Substitutions in a nanobody against a ribonuclease P protein

The target is the ribonuclease P protein component from an unclassified Parcubacteria group bacterium: MLPKPHRLNRSKDISHVFQKGRSFFTKILGFKVVKNHLGVSRFGIITSIKVEKRATKRNKIKRRIREIIRLKLPDIKEGYDFLIIALPPIVDKNYQEISETIHQILQKLKLLNK

The starting nanobody, numbered sequentially along its chain, is: QVQLQESGGGLVQAGGSLRLSCTYSGQYSSHAEVGWFRQAPGKERETVATILPAVGITQYADAVKGRFTISRDNAKDTVYLEMNSLKPEDTAVYYCASISAFSPGGDFDNWGQGTQVTVSS

The two are predicted to dock like this:
């Protein structure tokens, strides 16, 4: 579970990231990200019925992504709002594959502290 | 190189409807986001509507909410804009554009040639 300050869950804030965020998409995940003025980074995770029809499996995908982000929080730059968008091929990927993809996206977007 | 081609523009009376189509060469999976934009004479190009083709998530400009609908048919590599309750202020050249997948910081970088929509009062 992400700590409360790192949760992006208000619809107005989510719409802002969709409209103004810079994007990077791979086959299994997309990121949209925009600078905020809060001093902390916040994360919203989006799935859809097009990714997986069963709600329990969509929730499993979300939990995996949240856990990966929680473990990477010390390495992620603060001050950004992120939307992480699951794409249909993610259903065939294991934890390590998803974790590596998230790391590569953050690296390409230059949003890692290292 | 990805190519986008618009069709379906024309002249219509105020209150009328048009359907625009945007077909693209290349795999739809190469397009992270597809959108419709418009430019009226003497004005800046503005966003009308966008869609994430893989998951069907849409966004709309306030000026068109409730009147326009963006949709896609991935089997036909086509994105549509259904335009209802048209107003003279909707008169513009309408462009289809996409953001390439796998490109960091992606802007809309693939553009069609445009199709004219004219709404007469």

All structures and binding changes here are computed predictions, and none has been checked by measurement.

1. Q: What does L52D do in the nanobody's CDR2? A: It is predicted to weaken binding greatly. Leu52 lightly touches the target's Phe18, Phe25, Lys32 and Ile85, whereas the aspartate variant cannot be placed reliably. Despite the nearby lysine, this patch is mostly hydrophobic and probably makes a carboxylate costly to bury.

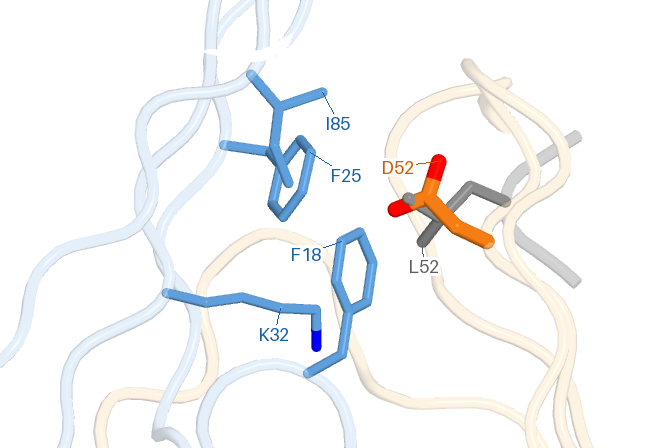
L52D is shown near the target's Phe18, Phe25, Lys32 and Ile85, with the old side chain gray, the new one orange and target residues blue. Throughout, dashed lines are the polar contacts of just the one model drawn; the description keeps to bonds found in a majority of the models.

2. Q: How does I57L, also in CDR2, fare? A: It is expected to reduce affinity. Ile57 rests against the target's Phe18, but leucine yields no dependable model of the complex. The two are equally large and similarly hydrophobic, so the position of the branch may matter.

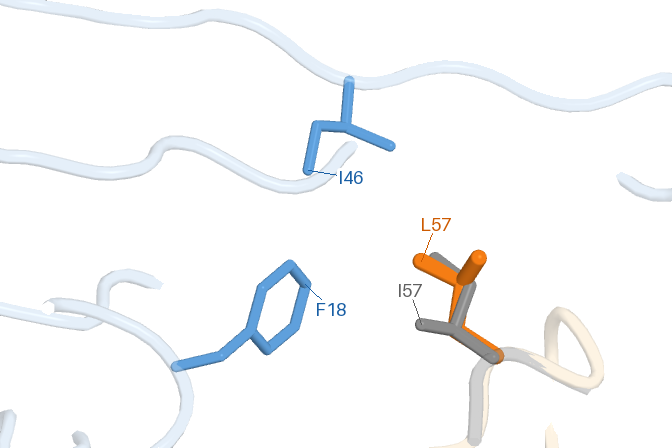
I57L is shown with the target's Phe18 and Ile46.

3. Q: What if I57L is combined with G105S in CDR3? A: The pair is predicted to impair binding. In the parent sequence, Ile57 meets the target's Phe18 and Gly105 forms a backbone hydrogen bond with the target's Ser23. The variant's placement is uncertain, and since I57L is unfavorable alone, serine's own effect remains unclear.

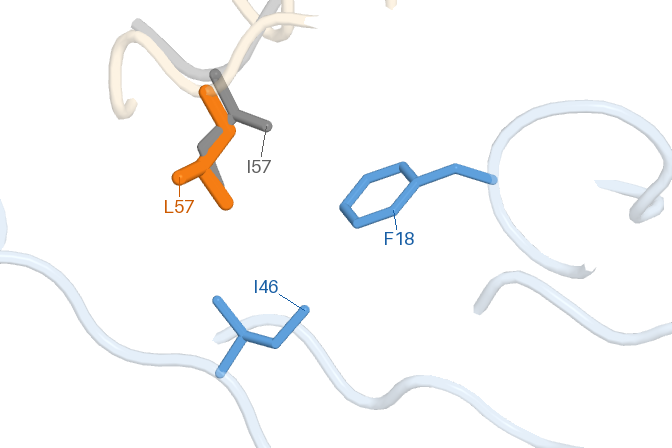
I57L is shown beside the target's Phe18 and Ile46.

4. Q: What follows from V55I in CDR2 together with F102Y in CDR3? A: Binding is predicted to improve. Val55 only skims the target, while the longer isoleucine settles against its Lys50 and Pro88. Tyr102 keeps phenylalanine's backbone hydrogen bond with the target's Phe25 and its packing against Thr26 and Lys27, and adds a hydrogen bond to the Lys27 backbone. Either substitution could contribute, and both enter the parent sequence.

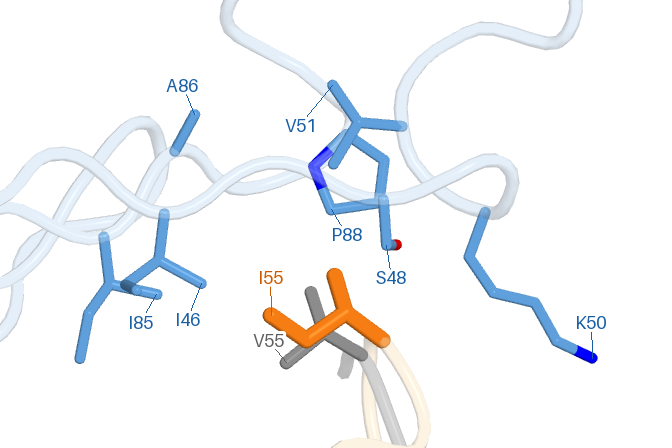
V55I is shown among target residues including Ser48, Lys50, Val51 and Pro88.

5. Q: What happens with two arginines, E33R in CDR1 and D107R in CDR3? A: A large loss of affinity is expected. Glu33 forms a salt bridge with the target's Lys32, while Asp107 has no stable contact. The variant has no reliable binding orientation. Replacing the salt bridge with like charges is a plausible cause, though the two substitutions are not separated.

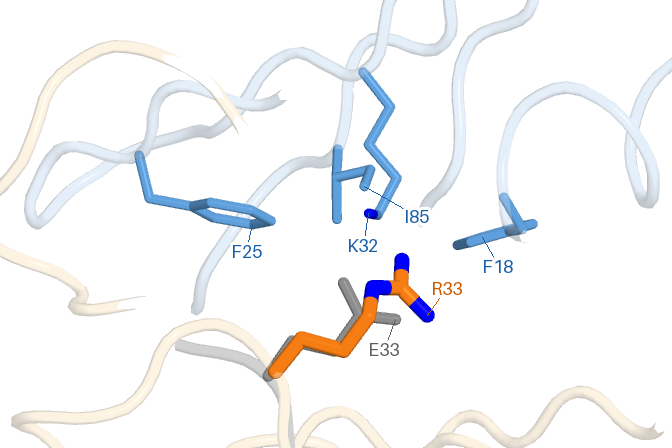
E33R, laid onto the earlier design's pose, is shown with the target's Phe18, Phe25, Lys32 and Ile85.

6. Q: How do Y102H and P104N affect CDR3? A: Together they are predicted to diminish binding. His102 holds none of tyrosine's contacts with the target's Phe25, Thr26 and Lys27. Asn104 lies more closely against the target's Phe24 than proline does, but this apparently cannot offset the lost packing and hydrogen bonds.

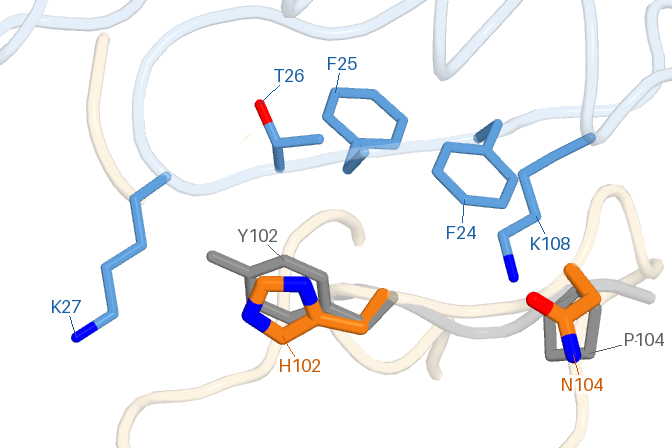
Y102H and P104N are shown with the target's Phe24, Phe25, Thr26 and Lys27.

7. Q: What is the effect of A54I in CDR2? A: The substitution is predicted to weaken binding. Ala54 grazes the target's Lys50, Leu87 and Pro88, and isoleucine makes firmer contact with Pro88. However, the nanobody's Tyr102 loses both hydrogen bonds, suggesting that extra bulk here shifts the fit elsewhere.

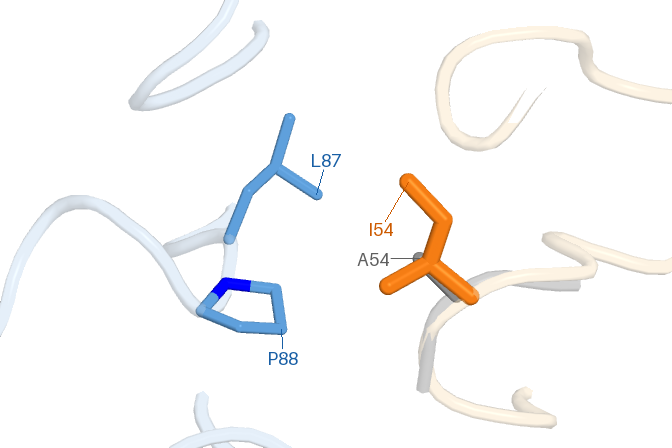
A54I is shown with the target's Leu87 and Pro88.

8. Q: What does G106Q do in CDR3? A: It is expected to reduce affinity. Gly106 makes a backbone hydrogen bond with Ser23 in a target strand, which glutamine merely brushes. Glycine's conformational freedom may help the loop lie along that strand.

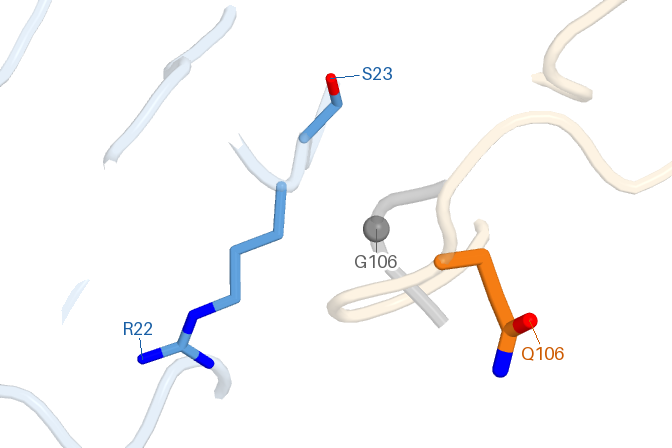
G106Q is shown with the target's Arg22 and Ser23.

9. Q: And G106E at the same position? A: This variant is also predicted to impair binding. Glutamate keeps the backbone bond with the target's Ser23, but gains no salt bridge with the neighboring Arg22, and the nanobody's Tyr102 loses its bond to the target's Lys27. A side chain at 106 may therefore disturb the loop even when the local bond survives.

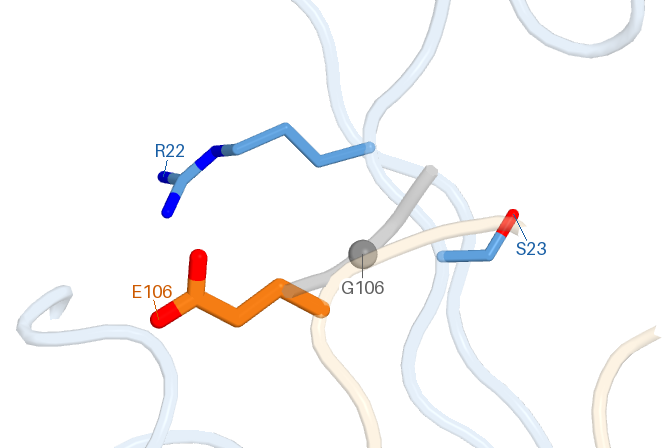
G106E is shown with the target's Arg22 and Ser23.

10. Q: What comes of A32S in CDR1 with Y102F in CDR3? A: Binding is predicted to diminish. Ser32 sits against the target's Phe25 as alanine does. Phe102 retains the packing and the backbone bond with Phe25, but loses the bond to the target's Lys27. That points to a role for tyrosine's hydroxyl, although placing a polar serine against an aromatic ring could also contribute.

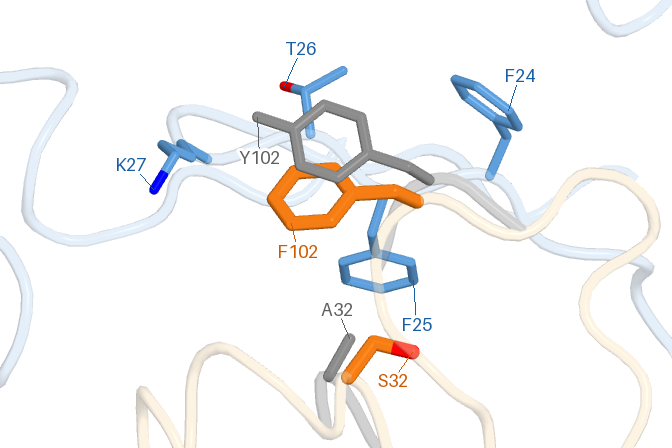
Y102F and A32S are shown with the target's Phe24, Phe25, Thr26 and Lys27.

11. Q: How does L52Y fare in CDR2? A: It is expected to reduce affinity sharply. In the current parent sequence, Leu52 nestles against the target's Phe18, Phe25 and Ile85, while tyrosine gives no trustworthy complex. Taken with L52D, this suggests a site suited to a medium-sized nonpolar side chain.

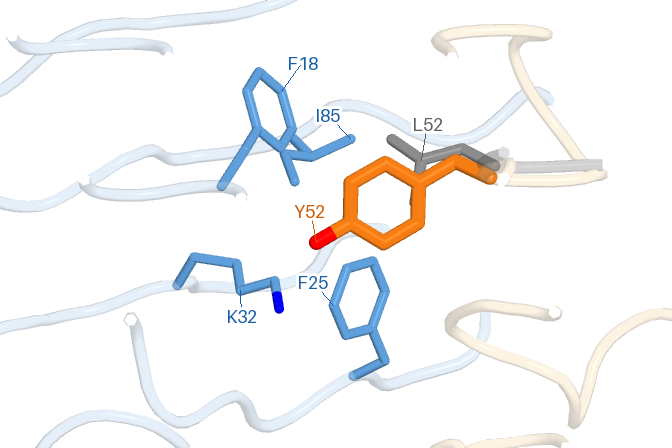
L52Y is shown with the target's Phe18, Phe25, Lys32 and Ile85.

12. Q: What does A54S change in CDR2? A: It is predicted to weaken binding. Serine makes the same faint contacts as alanine with the target's Lys50, Leu87 and Pro88, so the contacts do not explain the result.

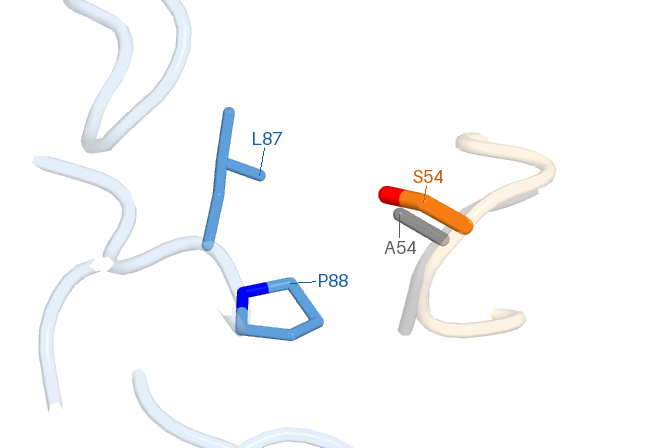
A54S is shown with the target's Leu87 and Pro88.

13. Q: What about P53V, one position earlier in CDR2? A: This substitution is expected to enhance affinity. Neither proline nor valine holds a contact with the target, but the nanobody's Ile55 now also lies against the target's Ser48. Removing proline's backbone constraint may let the loop settle more closely. Val53 joins the parent sequence.

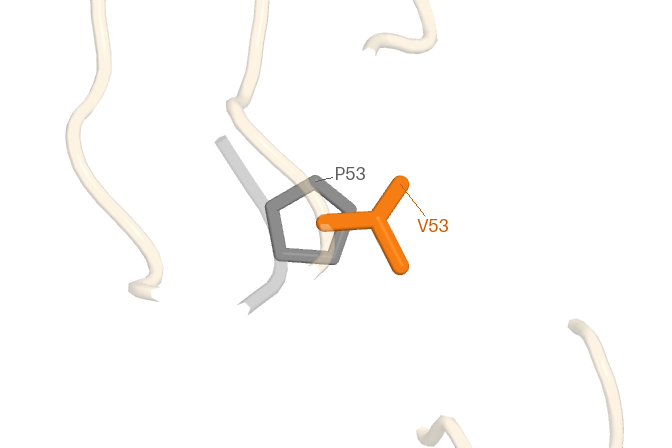
P53V is shown with no target residue close enough to be drawn.

14. Q: What results from A54W in CDR2 with G106S in CDR3? A: The combination is predicted to impair binding. Trp54 presses against the target's Leu87, which alanine only grazes. Gly106 barely reaches the target in this parent sequence, whereas Ser106 and the adjacent Gly105 both form backbone bonds with the target's Ser23. Meanwhile, Ile55 loses the target's Ser48. The added contacts may come with strain, but neither substitution can be singled out.

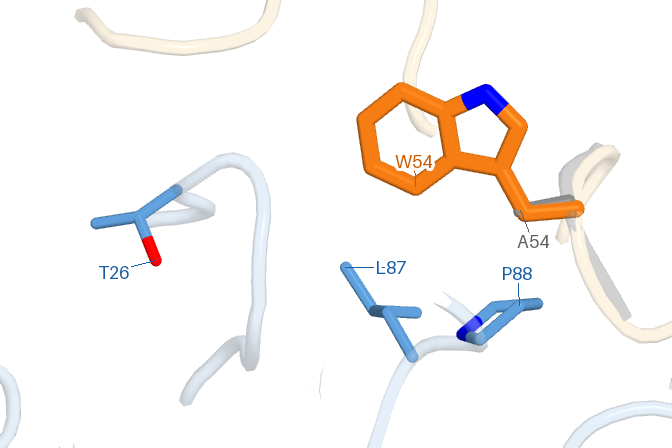
A54W is shown with the target's Thr26, Leu87 and Pro88.

15. Q: How does Q59D affect the end of CDR2? A: Binding is predicted to weaken greatly. Gln59 lies against Phe18 in a target helix, and the aspartate variant finds no convincing placement. Aspartate is shorter and charged, so it probably covers the aromatic ring poorly and is harder to strip of water.

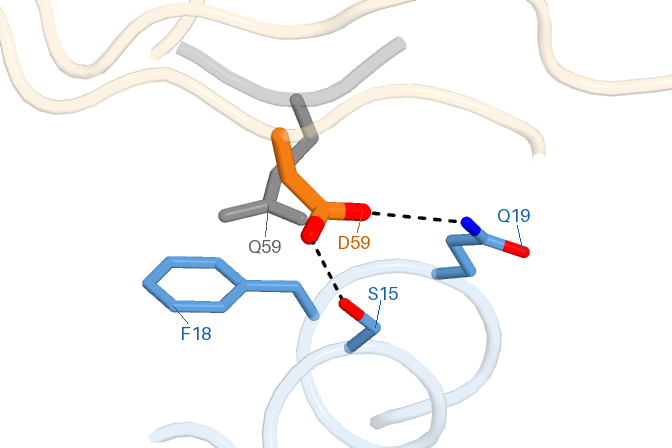
Q59D is shown with the target's Ser15, Phe18 and Gln19.

16. Q: What does A101Y do in CDR3? A: It is predicted to boost binding greatly. Ala101 hardly reaches the target's Phe25, while tyrosine spreads across Phe25, Thr26 and Lys27, probably covering surface that alanine leaves exposed. The nanobody's Arg72 also ceases to sit close to the target's Lys50, which may ease charge repulsion. Tyr101 is carried into the parent sequence.

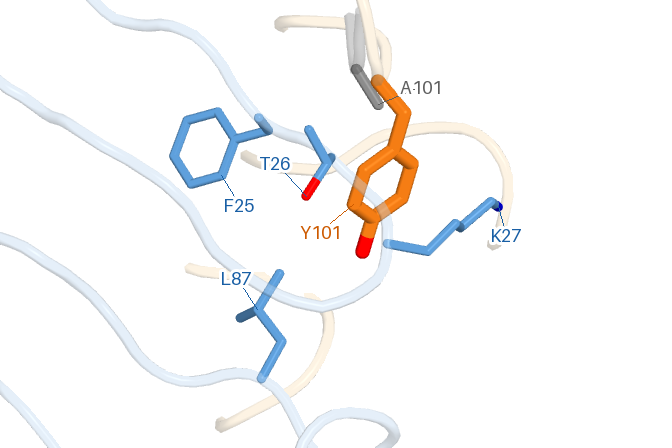
A101Y is shown with the target's Phe25, Thr26, Lys27 and Leu87.

17. Q: What happens when I55R in CDR2 accompanies Y101F in CDR3? A: Affinity is expected to fall steeply. In the parent sequence, Ile55 fits against the target's Ser48, Lys50, Leu87 and Pro88, and Tyr101 covers its Phe25, Thr26 and Lys27. The variant cannot be positioned with confidence. Arginine beside Lys50 is a likely source of repulsion, but losing the hydroxyl at 101 may matter too.

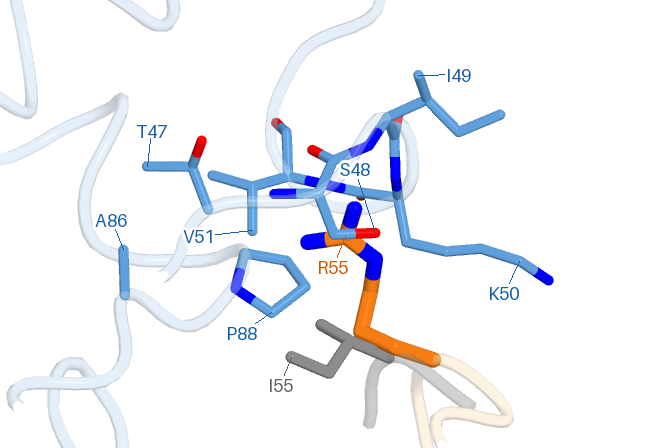
I55R, laid onto the earlier design's pose, is shown with target residues including Ser48, Lys50, Val51 and Pro88.

The best design overall is variant 16, which carries P53V, V55I, A101Y and F102Y. Its interface is modelled with confidence, and it is predicted to bind far more strongly than the starting nanobody: QVQLQESGGGLVQAGGSLRLSCTYSGQYSSHAEVGWFRQAPGKERETVATILVAIGITQYADAVKGRFTISRDNAKDTVYLEMNSLKPEDTAVYYCASISYYSPGGDFDNWGQGTQVTVSS

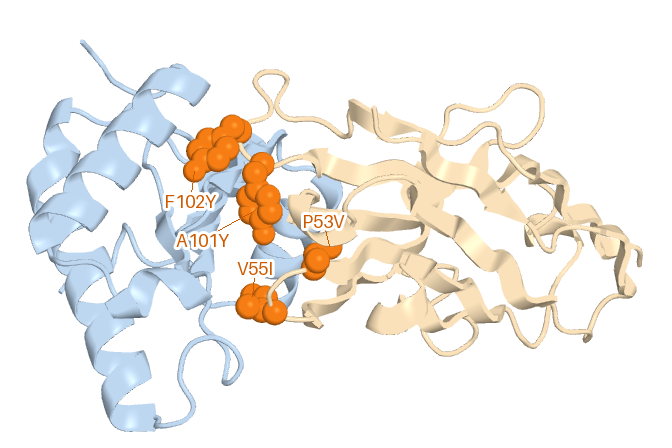
The final complex is shown with the target pale blue, the nanobody pale orange and the side chains that differ from the start as orange spheres.

Against this target, the predictions favor tyrosines at nanobody positions 101 and 102 to cover the target's Phe25, Thr26 and Lys27, with Tyr102 also contacting Phe24 and hydrogen bonding to the backbones of Phe25 and Lys27. They favor glycine at 106 beside the target's Ser23, alanine at 32 against its Phe25, and glutamate at 33 paired with its Lys32. In CDR2, the preferred side chains are mostly aliphatic: Leu52 against the target's Phe25 and Ile85, Ile55 against its Ser48, Lys50, Leu87 and Pro88, and Ile57 alongside the neutral Gln59 on its Phe18. Valine at 53 seems to help indirectly, and the framework's Tyr60 adds a hydrogen bond to the target's Gln19.

The predictions disfavor aspartate beside the target's aromatic residues, tyrosine at 52, leucine at 57, and every replacement tried for Ala54 or Gly106. Arginines facing the target's lysines also look risky, although they appear only in paired substitutions. A new contact is not enough for a predicted gain, particularly when it comes at the expense of an existing one.